How can a small protein grip a surface where hydrophobic side chains lie among lysines, asparagines and the exposed backbone of a glycine-containing loop? Covering nonpolar atoms is generally favorable, but each polar group stripped of water needs a new partner. That is the problem posed by this site on RuvC, the bacterial endonuclease that resolves Holliday junctions.

The target sequence is: MRVIGVDPGIVVTGFGIIDKKNNNIIAHSYGTVKPPKTMSLSDRLGYLYDEISSLLDKYKPNMLAVEDTFYSKNFKSAMLLGQARGSIILAGYCANVSCIEFSPKKIKKSVVGNGNASKEQVQYMVKNILHLDKLPTPLDASDALAIGLCYLNQNSI

The starting binder, a 79-residue miniprotein, is: QVDLSEFNPAETDSSDPEEARELLRAAKRVGRQVEASGDPELLDRFAQKAKFFREQMKMRLELGEVPEEDKPAVREFIQ

Structure prediction before any mutation:
Amino acid sequence: MRVIGVDPGIVVTGFGIIDKKNNNIIAHSYGTVKPPKTMSLSDRLGYLYDEISSLLDKYKPNMLAVEDTFYSKNFKSAMLLGQARGSIILAGYCANVSCIEFSPKKIKKSVVGNGNASKEQVQYMVKNILHLDKLPTPLDASDALAIGLCYLNQNSI
Amino acid sequence: QVDLSEFNPAETDSSDPEEARELLRAAKRVGRQVEASGDPELLDRFAQKAKFFREQMKMRLELGEVPEEDKPAVREFIQ
């Protein structure tokens, strides 16, 4: 069983690929997708789509788990995040990879046992559940691993 | 049939001492039922859920977030 967790962002998108075999849960790979700063919005969305599609083709996960984030910071930031999330979900559809979405509160409750956990508490739990030698960095990749772990904890499929 | 939904740390605030106690009791009860069933798929699903909860309680114990009266039960569970 392989899940890819994705933490959407127009500037930085995190990804985490987790393998589960019996009771063994290991991080296969994790990192970030960063479109060049000079790209227009349409080029950024295309870049994100292409990079996620390449990850799906390379790793062939059984499930794409995506964070369903709501921002109240400002209207423009929320729309850009929604566009980034839309590109990721579309990449999953086109690759015939099943997609599921989780709220930030559900991810935190599932991984940390507290829906109001800090990002640092999430990072600590990700390290320990996956038996990593160091705290996973950057935080975007750590958050993406947490999304994948949430899937594995919720469904045990 | 064993109902794993009675043991659901993902839906429970295990940082709340009362919810953590109920979750520990559910883990013991459901764990016995899963073992008695002999179903390898249920055993794997339960073991995975118990792993996450065990790591959560281990973290809380290390951070001093477990009430004194609960520490013996938590230590027993996480070993």

Every structure and every effect on binding described here is predicted by computation, with nothing measured. At the start, a binder loop meets target K106, G113 and N114, while the binder's second helix lies across target K20, Y124, M125, I129 and L149. Each round alters the current lead, the best design so far, and substitutions carry forward only if the variant outranks it.

In round 1, what does A10K+F52G do to the starting design?

Result: The variant ranks far worse, and no reliable complex emerges. Binder A10 only grazes the target, whereas F52 rests against target I129, L149 and N153. Glycine removes that ring and tends to loosen helices, a plausible cause, though neither substitution is tested alone.

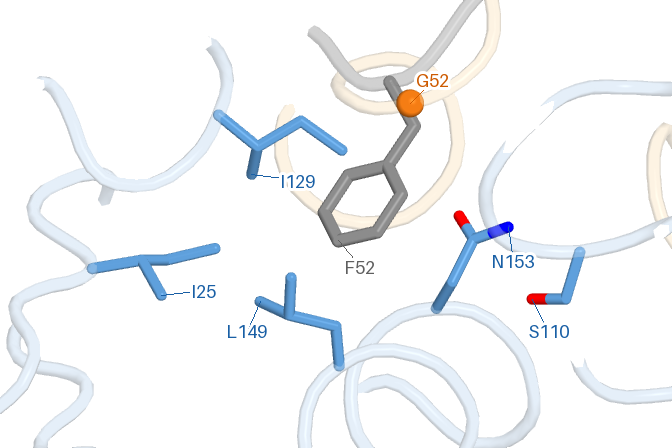
F52G is overlaid on the earlier pose near target I129, L149 and N153, with the old side chain gray, the new orange and target residues blue. In every panel, a dashed line is a polar contact in that particular model; the text counts only contacts that most of the models share.

How does E11M+D44A+F52M fare in round 2?

Result: It is predicted to be severely damaging, and its placement is uncertain. The binder gives up the charge that pairs E11 with target K106, the F52 ring, and the D44 carboxylate near target N23. The blame cannot be divided among them.

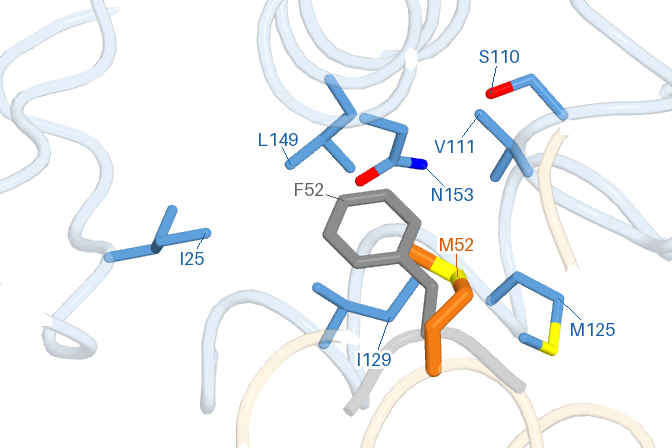
F52M is shown among target I25, I129, L149 and N153.

What follows from T12V+Q56K in round 3?

Result: The pair underperforms in silico. Binder position 12 stays marginal. Q56 hydrogen-bonds to the backbone of target S110 and V111, while lysine reaches that of V112 instead. The binder shifts, making some new contacts but losing its bonds to target G113 and K20, so lysine may fit this recess less well than glutamine.

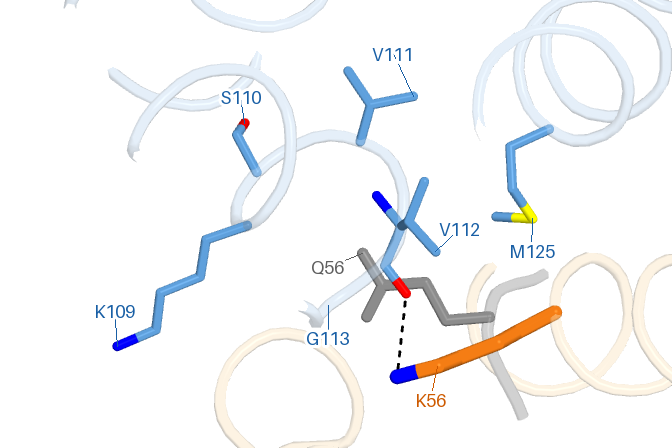
Q56K appears beside target S110, V111, V112 and M125.

What happens with R60H in round 4?

Result: It ranks worse, and the binder cannot be placed with confidence. R60, on the binder's second helix, has no consistent target partner in this design, so the contacts do not explain the loss.

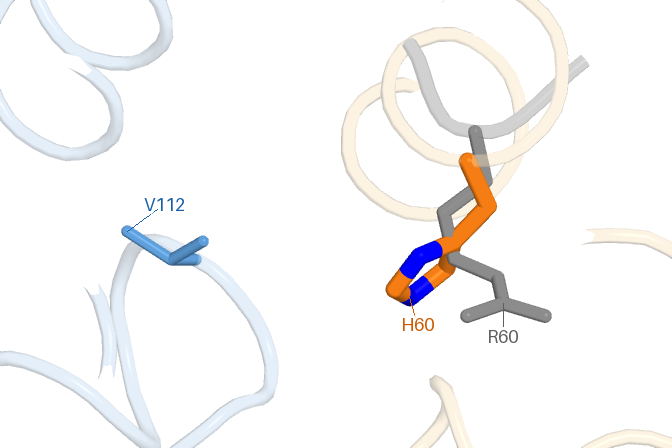
R60H is overlaid on the earlier pose near target V112.

In round 5, how does Q48F compare?

Result: It is expected to enhance affinity and becomes the current lead. Binder Q48 hydrogen-bonds to target K20. Phenylalanine gives up that bond but spreads across target K20, N23, I25, L152 and S156, while its backbone bonds to N23. Covering this partly nonpolar patch probably repays the lost polar contact.

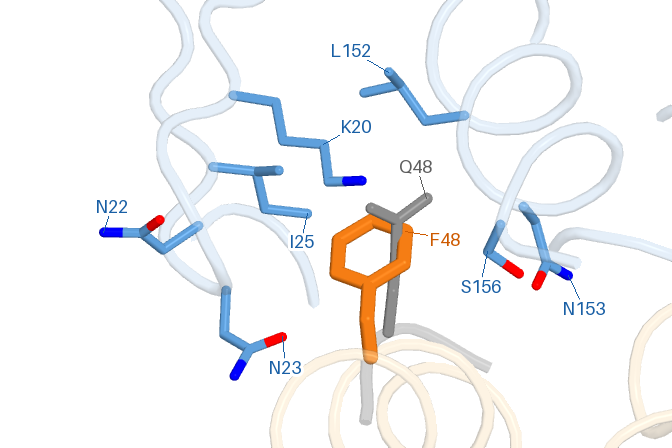
Q48F is shown with target K20, N23, I25, L152 and S156.

What does S14T bring in round 6?

Result: The variant outperforms the current lead in silico, so T14 is kept alongside F48. Serine and threonine make the same backbone bond to target G113. Elsewhere, binder E11 gains a hydrogen bond to target Q154, and Q56 adds packing against target V111. The branched threonine may help by restricting the loop's shape.

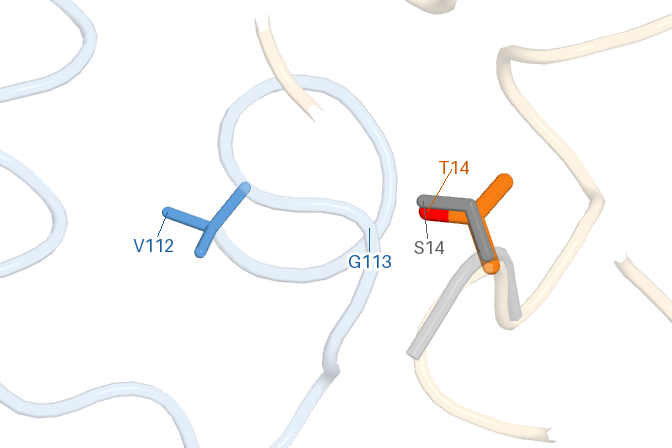
S14T sits beside target V112 and G113.

Where does E55A leave the design in round 7?

Result: It is predicted to be tolerated, ranking about level, and is not adopted. Binder E55 leans on target N128 and I129, while alanine only brushes M125 and I129. The glutamate's packing apparently contributes little on balance.

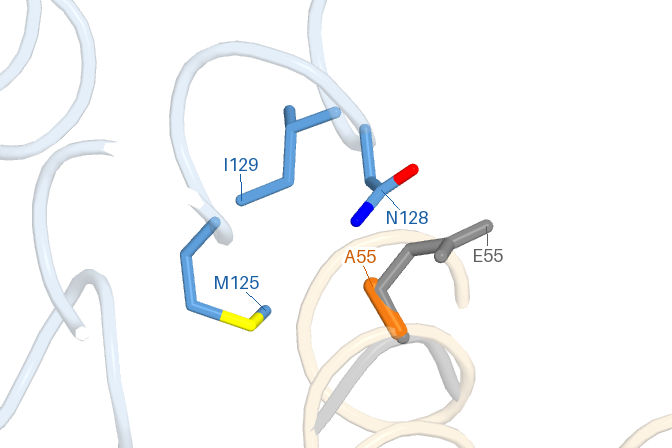
E55A is shown near target M125, N128 and I129.

What does R60H do in round 8, with F48 and T14 present?

Result: The ranking hardly moves, and the current lead stands. Here binder R60 bonds to the backbone of target V112, which histidine scarcely reaches. Binder M59 gains contact with V112, while E11 loses a backbone bond to target K109, so the changes may roughly cancel.

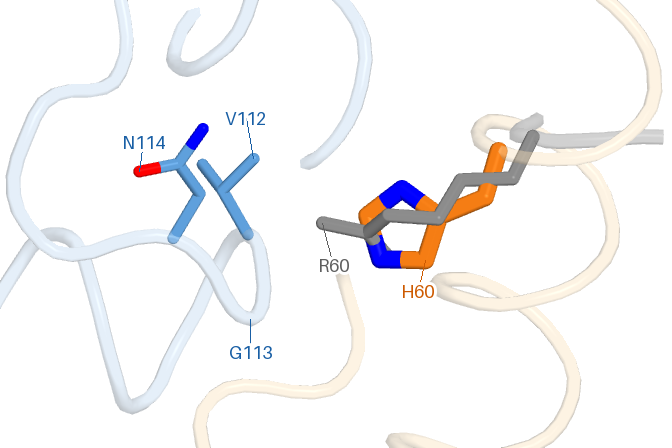
R60H appears beside target V112, G113 and N114.

How does round 9 turn out, with D44L+Q56L+M59W?

Result: The combination is expected to reduce affinity. Binder position 44 remains peripheral, and tryptophan at 59 adds target Q121 to the contacts with Y124 and M125. Leucine at 56, however, cannot make glutamine's bonds to the target backbone, and binder E62 loses its bond to target Y124. These losses may outweigh the gains, including new bonds from the binder loop.

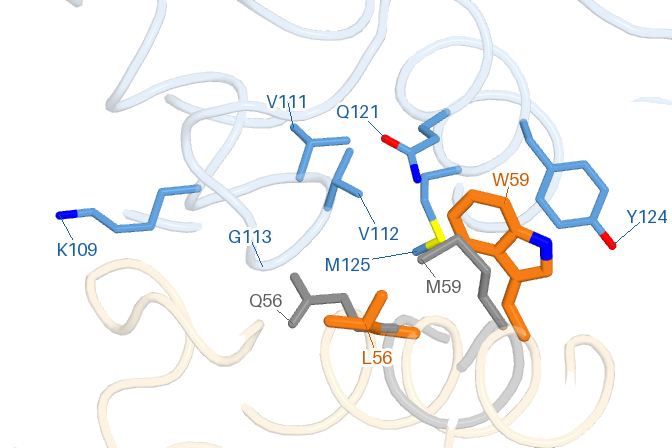
Q56L+M59W is shown with target V111, V112, Q121, Y124 and M125.

What comes of D13E+F52R in round 10?

Result: The pair is predicted to be advantageous, and both substitutions enter the current lead. Binder D13 merely skims the target, but the longer glutamate lies against target K109 and N114 and bonds to the backbone of G115. Binder S15 also gains a bond to target G113. Arginine at 52 keeps only target N153 of the ring's partners, which suggests that the gain comes from the loop.

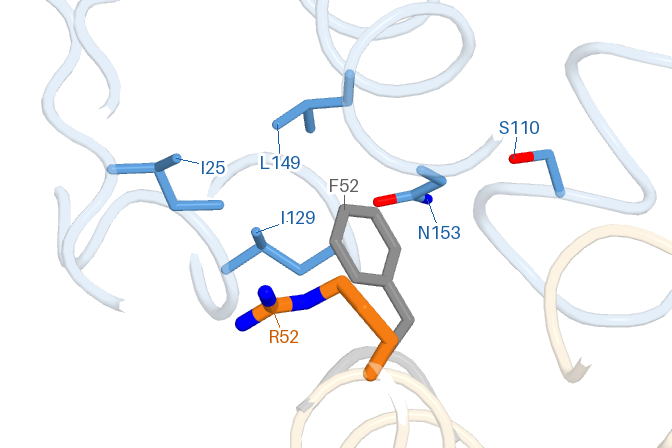
F52R is shown near target I129, L149 and N153.

What if round 11 makes the single substitution E13D?

Result: The design ranks far worse. With the same charge but one methylene fewer, aspartate loses the bond to target G115 and most of the packing, and binder S15 loses its added bond to target G113. This isolates the value of E13, most likely a matter of reach.

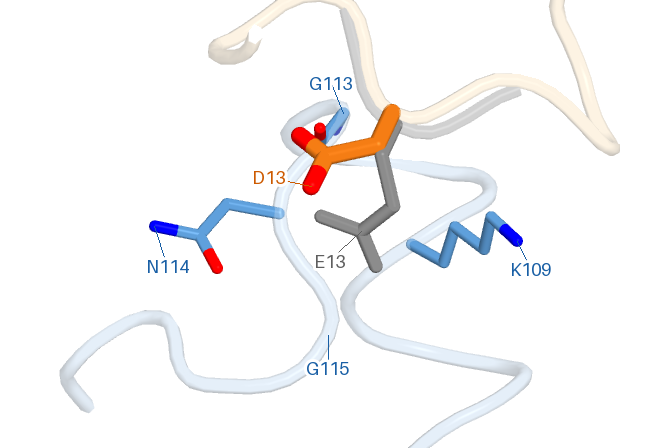
E13D appears with target K109, G113, N114 and G115.

In round 12, what is the effect of R45T+R60A?

Result: It underperforms badly in silico. Binder R45 bonds to the backbone of target S156 and I157, and R60 to that of target V112 and G113. Threonine retains only packing on I157, and alanine has no lasting contact. Since histidine at 60 is tolerated in round 8, R45 may be the greater loss, but that is not isolated.

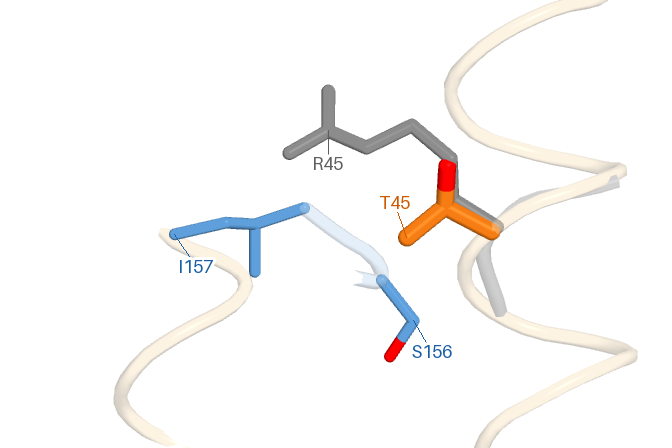
R45T is shown beside target S156 and I157.

How does the current lead respond to F48V in round 13?

Result: A large drop in affinity is predicted, with no dependable binding geometry. Binder F48 spans target K20, N23, I25 and S156. Valine probably covers too little of that surface in this design, where arginine occupies position 52, one helical turn away.

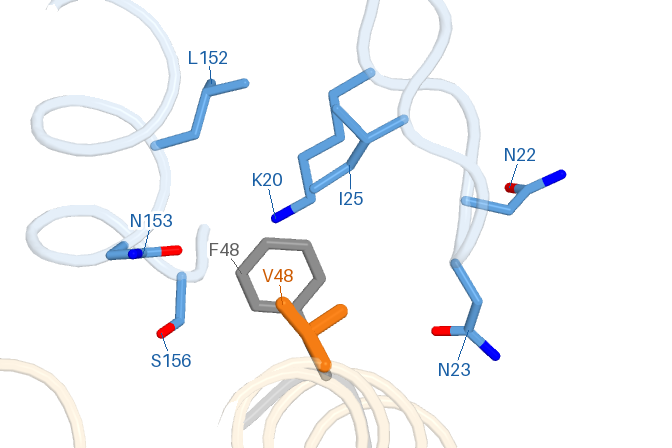
F48V is shown among target K20, N23, I25 and S156.

What about F48R in round 14?

Result: This ranks far worse, and the docking is uncertain. Arginine has ample length, but it would replace the ring's packing on target I25 with a positive charge near target K20, a likely mismatch.

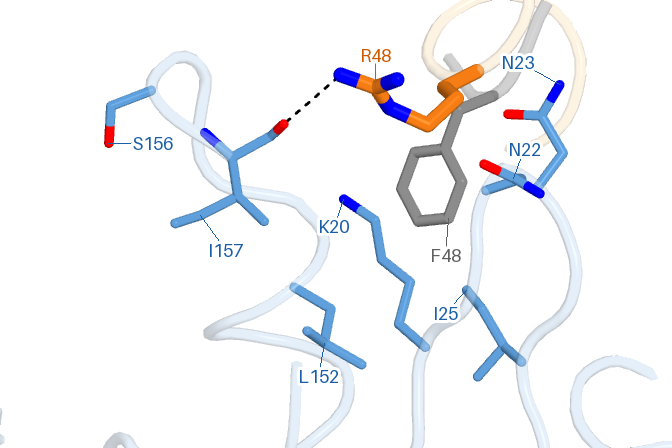
F48R appears near target K20, N23, I25 and S156.

What does E13S+Q56L yield in round 15?

Result: The pair is predicted to be damaging. Serine at binder position 13 falls short of target G115, and leucine at 56 keeps target V112 but loses the bond to S110 and the contact with M125. Each removes a hydrogen bond to the target backbone, so either could be responsible.

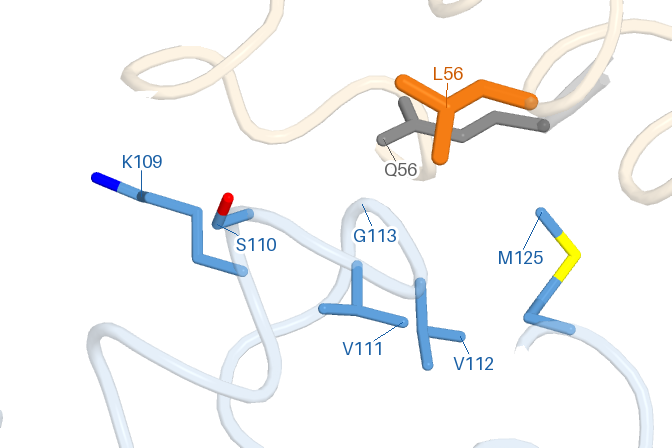
Q56L is shown with target S110, V112 and M125.

In round 16, where does F48H rank?

Result: It falls far below the current lead. Histidine makes only glancing contact with target K20, N23 and I25, where phenylalanine sits closely. A smaller, more polar ring seems a poor replacement despite being aromatic.

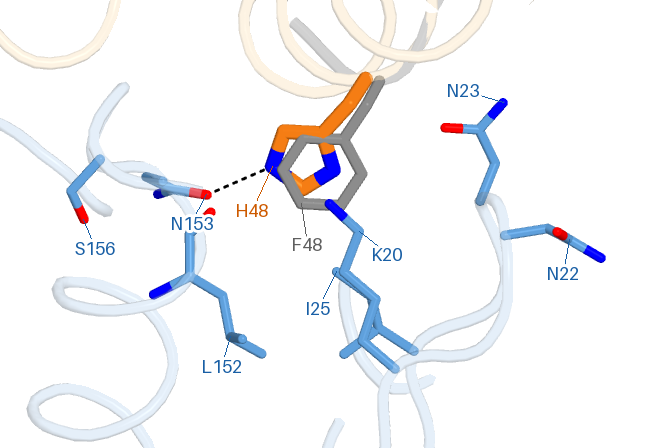
F48H is shown among target K20, N23, I25 and L152.

What does S15Y do in round 17?

Result: It is expected to reduce affinity sharply, and no trustworthy pose is found. Binder S15 nestles against target N114 and bonds to G113 through both backbone and side chain. Tyrosine carries its hydroxyl much farther out and probably crowds this close meeting of loops.

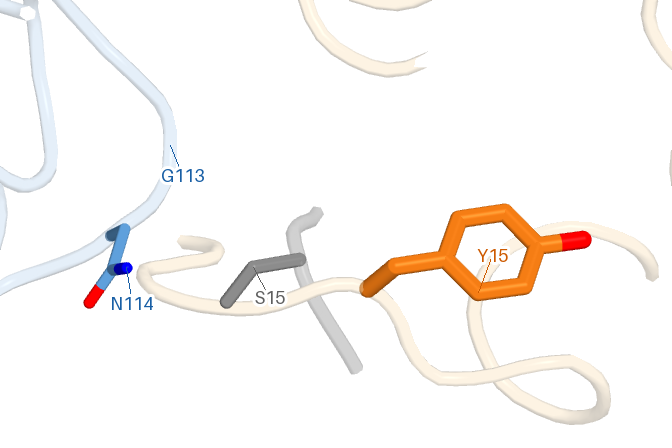
S15Y is overlaid on the earlier pose beside target G113 and N114.

How does F48V+R52F+R60H fare in round 18?

Result: It ranks better, and all three substitutions pass into the current lead. The restored binder F52 contacts target I25, I129, L149 and N153, where arginine reaches only N153. V48 holds target N23 and I25, while H60 gives up arginine's bonds to the target backbone. Binder A10, D44 and A47 gain contacts with target Q154, N22 and N23, respectively. Given round 13, a reasonable inference is that valine suffices once a neighboring ring shares the covering of I25, though no variant separates R52F from R60H.

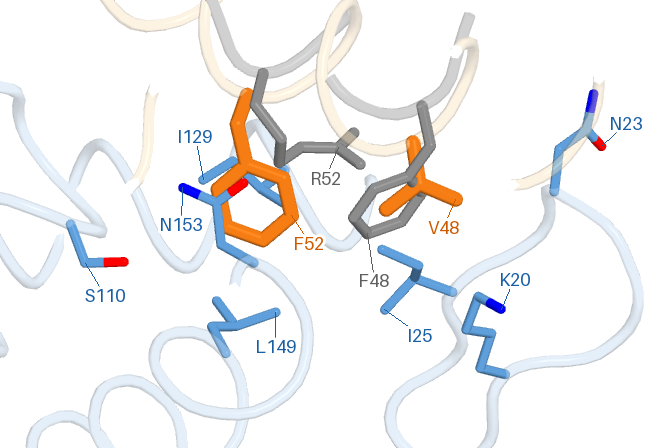
F48V+R52F is shown with target N23, I25, I129, L149 and N153.

What happens with T14Y in round 19?

Result: The variant underperforms in silico and is set aside. Tyrosine keeps the backbone bond to target G113 and adds packing there, but neighboring binder S15 loses its bonds to G113 and its contact with target N114. The bulky ring appears to gain its contact at the loop's expense.

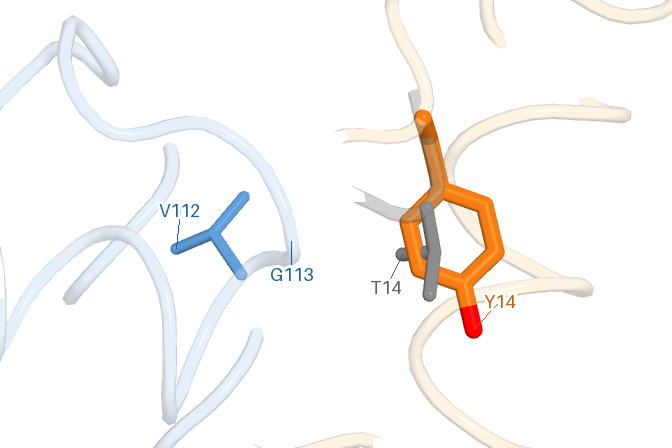
T14Y appears beside target V112 and G113.

The best design overall is therefore that of round 18, which ranks far better than the start and has a confidently predicted interface. Its net substitutions are D13E+S14T+Q48V+R60H, with position 52 back at phenylalanine.

Its sequence is: QVDLSEFNPAETETSDPEEARELLRAAKRVGRQVEASGDPELLDRFAVKAKFFREQMKMHLELGEVPEEDKPAVREFIQ

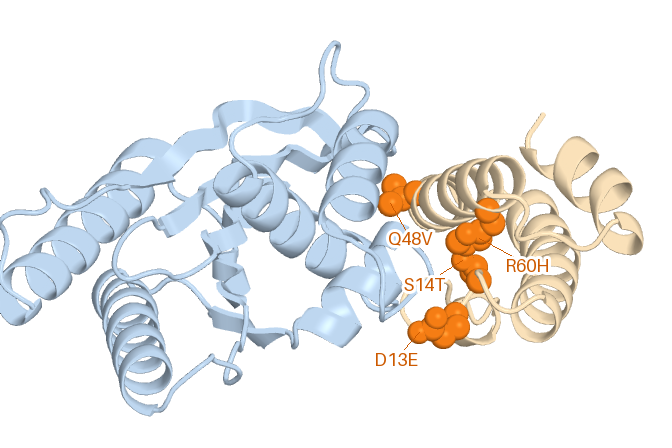
The whole final complex shows the target in pale blue and the binder in pale orange, with side chains that differ from the start as orange spheres.

What, then, does this target want from a binder? In the binder loop, the predictions favor a close fit to the backbone of target G113 through G115: glutamate at 13 for reach, threonine at 14 and a small serine at 15, with E11 paired to target K106. They disfavor shortening residue 13 or placing tyrosine at 14 or 15.

On the binder's second helix, they favor hydrophobic cover from positions 48 and 52, best chosen together. Every improved design has phenylalanine at one or both, and the best pairs V48 with F52. Beside R52, valine, histidine and arginine at 48 are all to be avoided. Around this center, the favored design bonds to the target backbone through R45 and Q56, although these are only ever replaced along with other residues, and meets target Y124 through M59 and E62. Binder position 55 accepts alanine, while histidine at 60 depends on the surrounding design. Overall, the predictions favor a nonpolar center bordered by polar side chains just long enough to reach the target's exposed backbone.